Side-chain replacements in a minibinder against an electron transfer flavoprotein domain

The surface covered by the binder was largely helical, with aromatic and aliphatic side chains in the middle and charged residues and polar loops around the rim. It belonged to a target annotated as electron transfer flavoprotein, alpha/beta-subunit, N-terminal. The binder was a three-helix minibinder of 77 residues.

Target sequence: MNISIFLGAGASAAENLPIQSDLFVDYFKSLKDNDFESDMNKELYKFFKQMFDIDITKDNIDKVNFPTFEEVLGLLDLAEKRGEAFKNFGMENLSNKSDSIRFLRQYLILLMAKAIHESENRNNKYHKLLVDNLSKANLIEKTTFISANYDIHVDNTIASLYSEEKNHIMLDYGVDFTNFYVKDGWRKPFGKTIKLYKIHGSLNWLYCPICNSLTLTPYEGGVMRLLYNIEDAKCLECGETTIPIIIPPTYFKDMSNVYISNVWREVEKNLRNADILVFCGYSFPDSDIHIKYMLKRVQGSRRKPPLKIMVFNNHEGKKDYSMRKEEERYKRFLGKDVIYTEGSFQDFSRNPLKYLQEITNI

Starting binder sequence: GGGGRRRREQRRLSRELRRSLRKTLRETRALKKAGTARGKRIALQYYQWATHVLPFLPVDDENRRLANQIKAIYKSM

Folding the sequences together gives this model.
Amino acid sequence: MNISIFLGAGASAAENLPIQSDLFVDYFKSLKDNDFESDMNKELYKFFKQMFDIDITKDNIDKVNFPTFEEVLGLLDLAEKRGEAFKNFGMENLSNKSDSIRFLRQYLILLMAKAIHESENRNNKYHKLLVDNLSKANLIEKTTFISANYDIHVDNTIASLYSEEKNHIMLDYGVDFTNFYVKDGWRKPFGKTIKLYKIHGSLNWLYCPICNSLTLTPYEGGVMRLLYNIEDAKCLECGETTIPIIIPPTYFKDMSNVYISNVWREVEKNLRNADILVFCGYSFPDSDIHIKYMLKRVQGSRRKPPLKIMVFNNHEGKKDYSMRKEEERYKRFLGKDVIYTEGSFQDFSRNPLKYLQEITNI
Amino acid sequence: GGGGRRRREQRRLSRELRRSLRKTLRETRALKKAGTARGKRIALQYYQWATHVLPFLPVDDENRRLANQIKAIYKSM
């Protein structure tokens, strides 16, 4: 029995990490007692006013429908790729608008990294519970994790748990990194691995834009070094500053030939051999065309019985029509046999064996 | 009890940042003195980092003073 677990933003939200749209609300609300007039914030105000007609200084932040982090990053990536300027956008000390776009993009990544760190992501309650219960059921070695999230919750949970028990199970990201942390060459895992495919990149994957090397940072603490210690962010090969590799869906094409292309290839191979696919905290949005295309390719090319699919999402505070629309999105695209549960990621994490046994008896 | 643990961690991170800012300030001064094109590109990265860090710092923090010094040196290059 081969199990694949797809982790969406709702799985990270279960650990009290900010949902992507909340990132901007939380940031801008915090500025009244901080450096509201910084050069960086002035550029953000121009950007949000011009692109979304949001006046950070006048609007009621709590009632504004902010774009998601991914939408903003995707917009910036498209603007840079096309060489198109935003009106009145640019830092005075930067030589061109492309530099200003990259400068803003890097800041948004730092905002996300800081928000994740401040939410105490070392306390991965439900991710730890899931991994522990899968291990107790002798299912962990039969499980592949697929994550649309940039945080390192499941990464840290797997690495920390097995490291402490002195079992030599290594993470396999489906990526051939150049380096590990500061000075060590990276070595491909040998022996038993737990597969974790991060289809949108990860905050602990540091990319050098000059030499295209990719460095894997330590699972714990590495994310914050980008903010607090610039020396840890330097490329080991050329000394230029590295950045986390974060790939919004609209940016996928530009990164597909090296690291992310390999990840997506491994996901398709895994899903062709999986018996069960469990979606946790993923709303199956209409805009995720690349994920939907991948899933249709898998469904159309399987040589095994049809993939059994379960969905776990947070229904707390949601109206029935919202839950019905989400269920319809899944079933319309993946088929009527999709089991849209009434349970959340937290419910699945508490007793994954119960739900897995129920679906296998169908 | 998470309040006291958070305050200790914040102070440790502030000290780590201060050490990094002081080192970066010294390097930015050396890069200005050297006056090379590569040195200016590196100083730009330090300017960017200092600019990114500033919104997260308390108003009367020494780290803010150090970050602003790095920015000022780059602007003079």

In the starting design, binder helix 2 lay across target F103, Y107, L110 and L111 and reached target L227 and I230. Helix 1 ran beside the target stretch from R225 to K234, while helix 3 met target D35, D39 and N93.

All structures, and all judgments of whether a replacement helped, harmed or preserved binding, were computed rather than measured. Each variant was made from the best design so far, called the baseline, and compared with it. Replacements were carried forward only when the variant improved on that baseline.

1. With L54I and K75R together, predicted binding was stronger. On helix 3, binder K75 had rested against target N93; R75 kept that contact and added a salt bridge to target D39. Position 54 on helix 2 stayed peripheral, grazing target D35 as leucine and target S38 as isoleucine, while binder V53 gained contact with target L227. Arginine's long reach and broad charged group plausibly suited this acidic edge, although neither replacement was tested alone. Both entered the baseline.

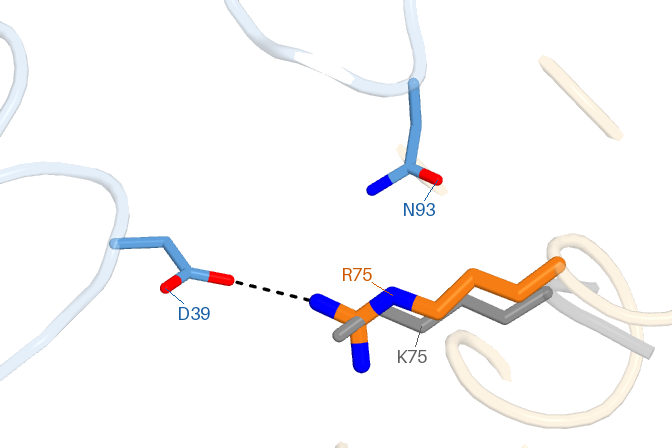
K75R beside target D39 and N93, with the old side chain in gray, the new one in orange and target residues in blue. In every panel, a dashed line is a polar contact in that particular model; the discussion ignores those that don't recur across predictions.

2. The helix 1 pair L13W and S20L was predicted to be severely damaging. Binder L13 had leaned on target Y228, and S20 had touched target N229 while hydrogen bonding to the backbone of target I230. The variant could not be placed reliably, so its contacts were unknown. Leucine could not have supplied serine's hydrogen bond, and either larger side chain might have crowded the interface.

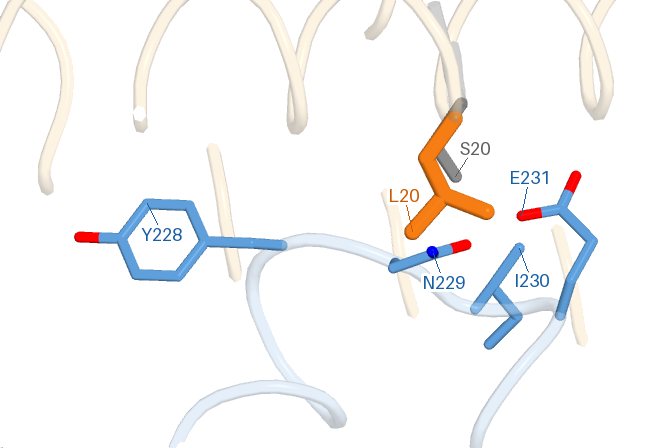
S20L, overlaid on the baseline pose, with target Y228, N229, I230 and E231.

3. Y47Q alone made the design far less likely to bind, by the model. Binder Y47, on helix 2, had both lain against target N93 and hydrogen bonded to it. No dependable complex emerged with glutamine. Since glutamine also offered hydrogen-bonding groups, the result suggested that polarity was insufficient without the reach or flat surface of tyrosine.

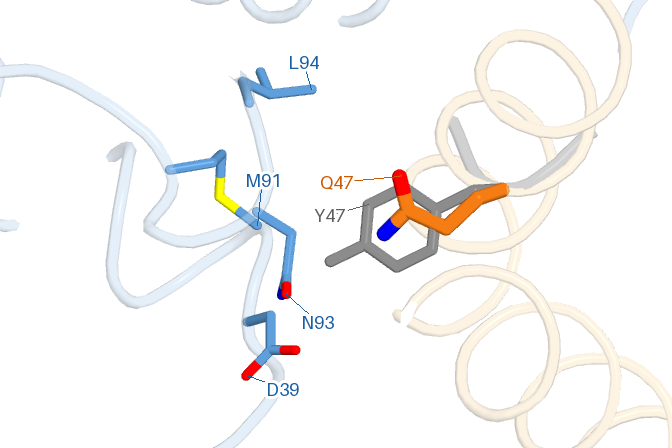
Y47Q, superimposed on the baseline pose, with target D39, M91, N93 and L94.

4. Combining E9D with Q48H was expected to reduce affinity sharply. Binder E9 on helix 1 had no lasting contact with the target, whereas Q48 on helix 2 had sat against target F103. The variant's binding arrangement was uncertain. Exchanging a flexible amide for a rigid ring within the interface seemed the likelier cause, but an effect of aspartate on helix stability could not be excluded.

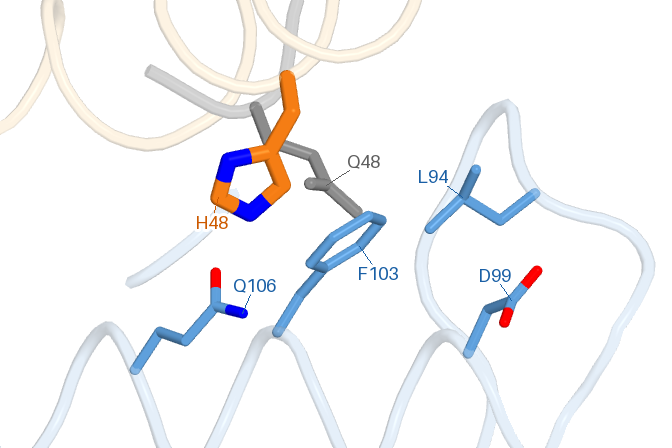
Q48H among target L94, D99, F103 and Q106.

5. For E9S with Y47N, predicted binding was much weaker. Binder E9 had no steady partner to lose, but Y47 had provided packing and a hydrogen bond at target N93. The model gave no trustworthy view of the new contacts. Asparagine may have been too short to stand in for tyrosine, in keeping with variant 3, though its effect was not separated from that of E9S.

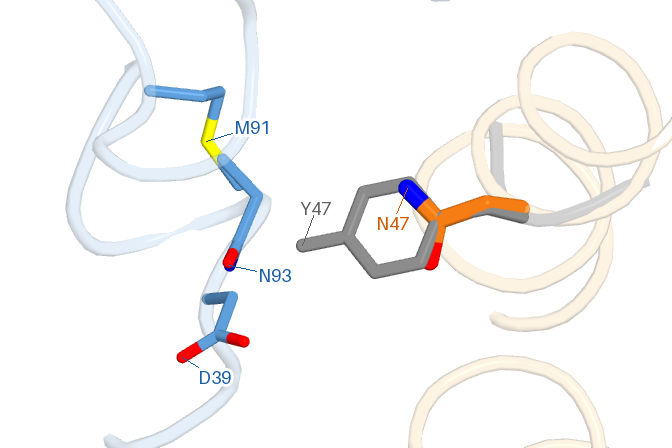
Y47N, laid over the baseline pose, with target D39, M91 and N93.

6. The charge reversal E16R was predicted to be tolerated, with little change either way. In the baseline, E16 on helix 1 lay near target D232, another negative residue. R16 formed a salt bridge with that aspartate but now lay near the positive target R225. With both charges on this patch, the new attraction was probably offset by a new repulsion. The baseline kept E16.

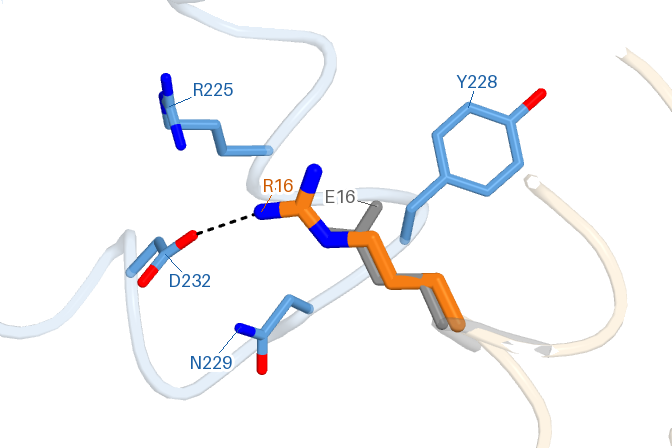
E16R near target R225, Y228, N229 and D232.

7. A variant carrying E16D and Q45F was far less likely to bind, by the model. Binder Q45 on helix 2 had hydrogen bonded to E240 and T241 in a target loop, and E16 had been close to target D232. No reliable placement was found. Phenylalanine brought bulk without the amide's hydrogen bonds, while aspartate retained the negative charge and was less suited to a helix. Either could have contributed.

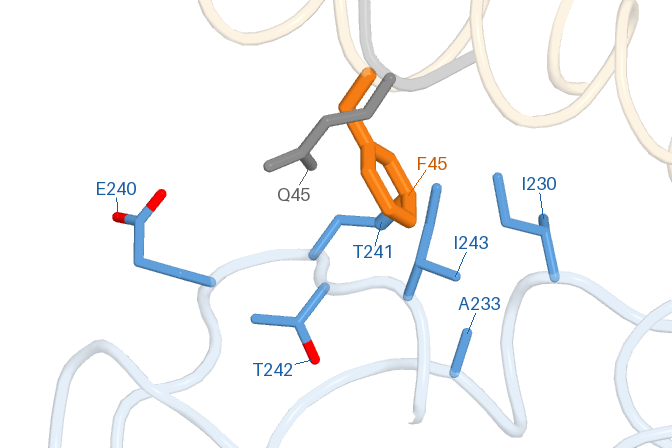
Q45F with target I230, A233, E240, T241, T242 and I243.

8. E16P together with F56Y was predicted to be highly damaging. Binder F56, at the end of helix 2, had nestled among target Y107, L111, K114 and L227, while E16 faced target D232. The new contacts could not be established. Tyrosine may have pushed a hydroxyl into a mostly nonpolar pocket, and proline, lacking a backbone amide hydrogen, may have disrupted helix 1. The pairing left these explanations unresolved.

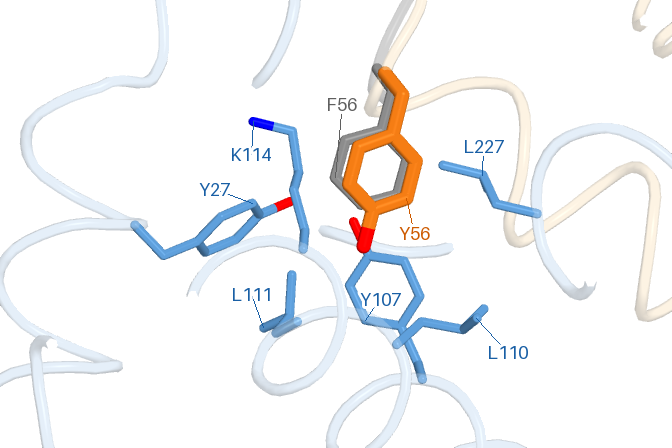
F56Y, overlaid on the baseline pose, with target Y27, Y107, L110, L111, K114 and L227.

9. The single replacement Y47V was expected to reduce affinity greatly. It removed the ring and hydroxyl of the residue that had engaged target N93, and the model could not settle on a complex. Short, branched valine offered neither the same reach nor a side-chain hydrogen bond. Taken with variant 3, this suggested that neither a polar amide nor a small hydrophobic group could do tyrosine's job.

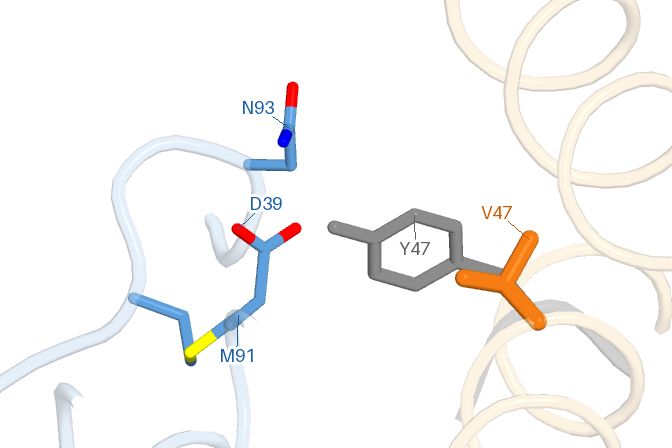
Y47V, superimposed on the baseline pose, with target D39, M91 and N93.

10. After L13D, predicted binding was essentially unchanged. Aspartate lay against target Y228, as leucine had, despite being shorter and charged. This helix 1 contact therefore appeared not to require a hydrophobic side chain, perhaps because it was partly exposed to solvent. The baseline retained L13.

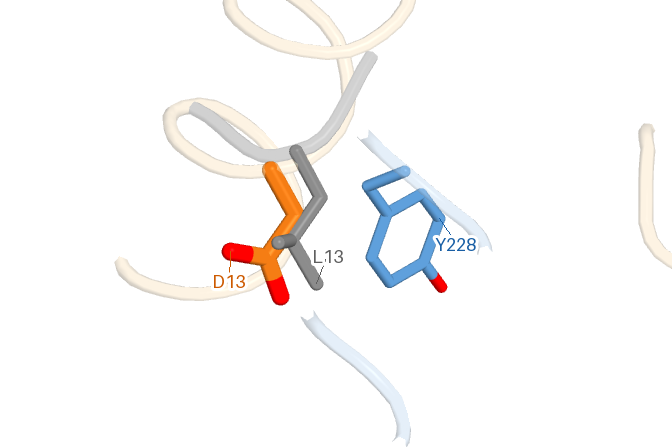
L13D beside target Y228.

11. Pairing K23L with Y46G made predicted binding far weaker. Binder K23 on helix 1 had touched target E231, while Y46 on helix 2 had covered target I230 and hydrogen bonded to target K234. The variant had no well-defined position on the target. Glycine removed the side chain behind the helix 2 contacts and may have loosened that helix, but the loss of lysine beside an acidic residue could also have mattered.

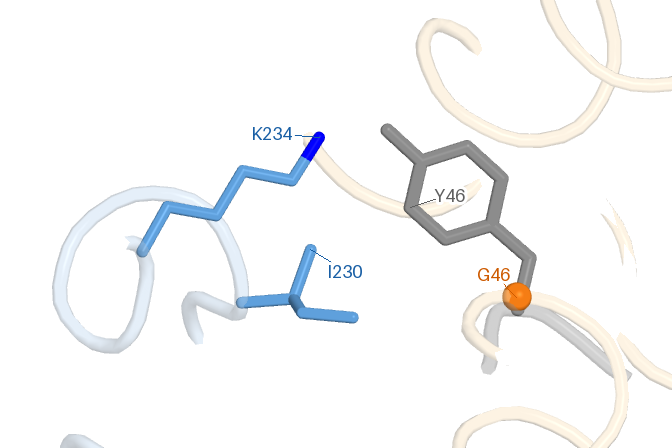
Y46G with target I230 and K234.

12. L13R was expected to leave affinity about the same. Arginine maintained the contact with target Y228 that leucine had made. Nonpolar, negative and positive side chains had now fared alike at binder position 13, suggesting little preference for charge there, although this did not establish that the tryptophan of variant 2 was harmless. L13 again stayed in the baseline.

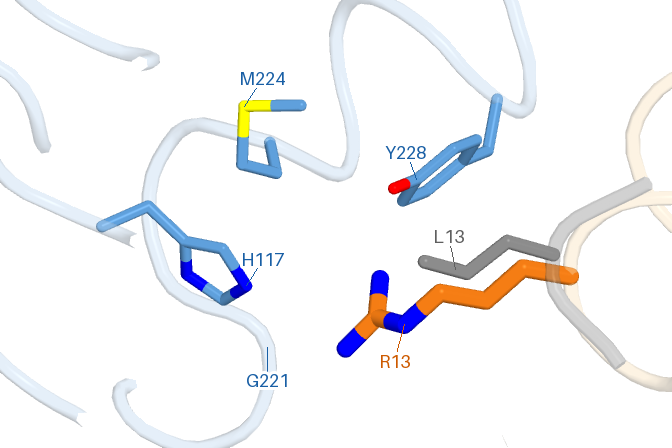
L13R with target H117, G221, M224 and Y228.

13. The adjacent replacements Y47F and Q48S were predicted to be very damaging. Binder Y47 had engaged target N93, and Q48 had rested on target F103; the variant yielded no credible arrangement for comparison. Phenylalanine preserved the ring but lacked the hydrogen-bonding hydroxyl, while serine offered less packing surface than glutamine. The result was consistent with a role for the hydroxyl, without isolating it.

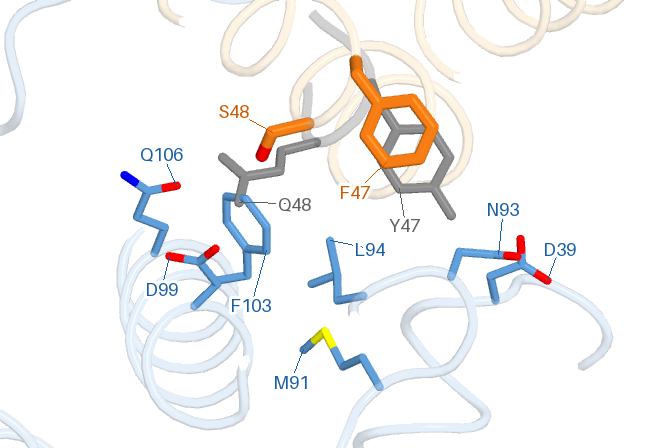
Y47F and Q48S with target D39, M91, N93, L94, D99, F103 and Q106.

14. L17N alone made the design more likely to bind, by the model. Leucine on helix 1 had lain against target Y228; asparagine preserved that contact and added a hydrogen bond to the same residue's backbone. Binder V53 also gained contact with target Y228, and E16 was no longer close to the like-charged target D232. The amide probably helped by satisfying an available backbone group without sacrificing packing. N17 joined I54 and R75 in the baseline.

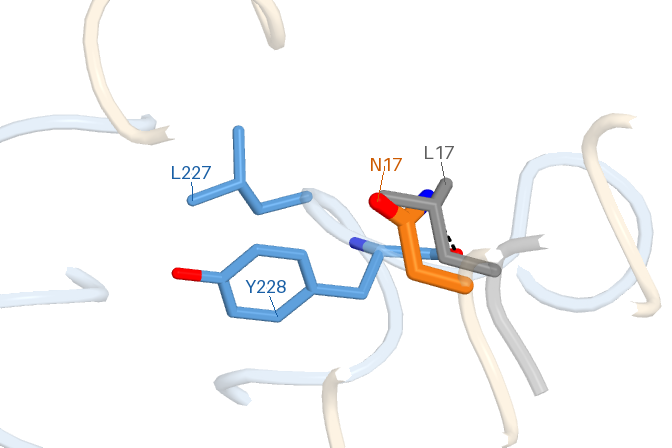
L17N beside target L227 and Y228.

15. Combining P55D with K71A was expected to enhance affinity greatly. On helix 2, P55 had touched target M40 and Y107; D55 lost the methionine contact but stayed against the tyrosine and hydrogen bonded to it. On helix 3, A71 gave up lysine's salt bridge to target D39 and made no lasting contact. Elsewhere, binder Q10 gained a hydrogen bond to target Y228, and binder L13 and E16 met target R225 and N229, respectively. Binder E27 and Y46 lost their polar links to target K234, and binder T51 left target F103. The new bond to Y107 and the removal of a helical proline may have helped the binder settle differently, but the credit belonged to the pair. Both were carried forward.

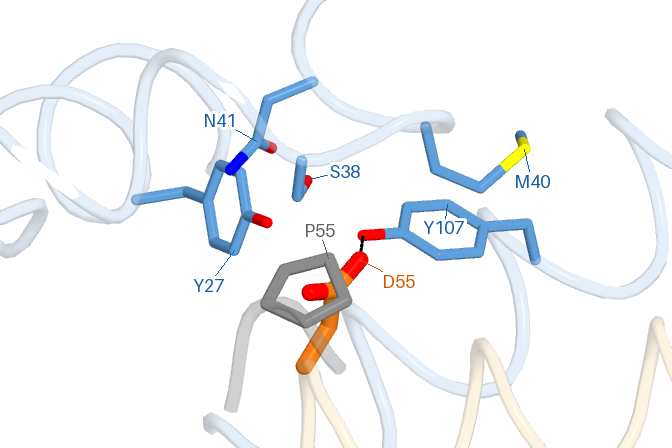
P55D with target Y27, S38, M40, N41 and Y107.

16. With Q45T and H52R, both on helix 2, predicted binding was weaker. Binder Q45 had hydrogen bonded to target E240, whereas the shorter threonine only brushed target T241. Binder H52 had fitted against target L110 and L227; arginine kept the former, lost the latter and hydrogen bonded to target Q106. Meanwhile, binder Q48 lost its own bond to Q106, and binder L44 and Y47 lost contact with target L94 and F103, respectively. The new hydrogen bond thus seemed to come at the expense of existing interactions, and neither replacement was kept.

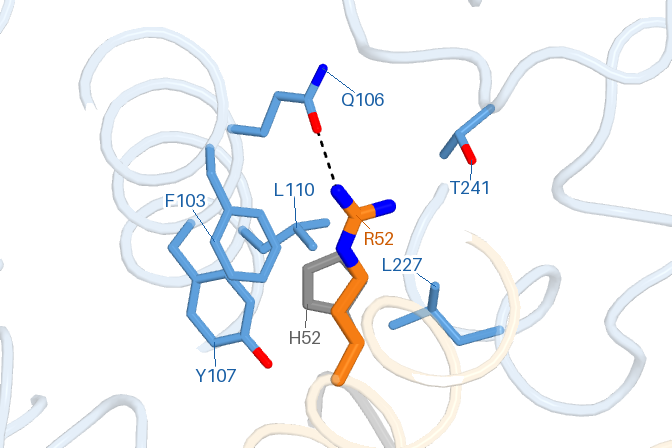
H52R among target F103, Q106, Y107, L110, L227 and T241.

17. Q48F with W49Y, also on helix 2, was predicted to be damaging. Binder F48 retained glutamine's contact with target F103 and reached target L94, but gave up the hydrogen bond to target Q106. Binder Y49 still touched target I230, yet lacked tryptophan's contact with target N229 and its bond to the backbone of target L227. Binder N17 gained a backbone-to-backbone hydrogen bond with target Y228, while S20 lost its bond to target N229. The gains apparently did not repay the lost hydrogen bonds, and the baseline stood.

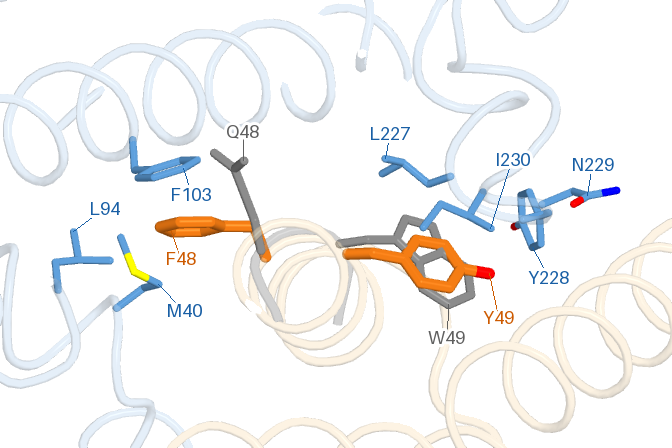
W49Y and Q48F with target M40, L94, F103, L227, Y228, N229 and I230.

The best design overall was variant 15, which carried L17N, L54I, P55D, K71A and K75R. Its predicted binding was far stronger than that of the starting design, and its interface was modelled with confidence.

Final binder sequence: GGGGRRRREQRRLSRENRRSLRKTLRETRALKKAGTARGKRIALQYYQWATHVIDFLPVDDENRRLANQIAAIYRSM

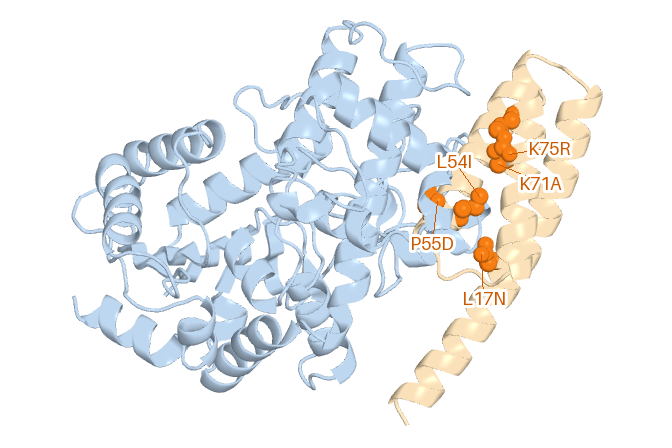
The whole final complex, with the target in pale blue, the binder in pale orange and side chains that differ from the start as orange spheres.

For this target, the predictions favored a central helix that combined nonpolar packing with well-placed hydrogen bonds. The clearest preference was for tyrosine at binder position 47, which in the final complex bonded to target D39 and N93 and lay against target F103. Evidence from paired replacements also supported keeping binder Y46 and W49 as large aromatics by target I230, H52 against target L110 and L227, and F56 in the pocket around target Y107 and L111. With the same caution, it supported glutamines at binder positions 45 and 48, long enough to reach target E240 and Q106.

Around that core, the predictions favored asparagine at binder position 17 for the backbone of target Y228. They also favored aspartate at 55 beside target Y107, together with A71, and arginine at 75 beside target D39, together with I54. Binder positions 13 and 16 accepted either charge. The changes to avoid, by the model, were replacing Y47 and, less certainly, removing the hydrogen-bonding groups of S20, Q45, Q48 or W49, or introducing proline or glycine into the contacting helices.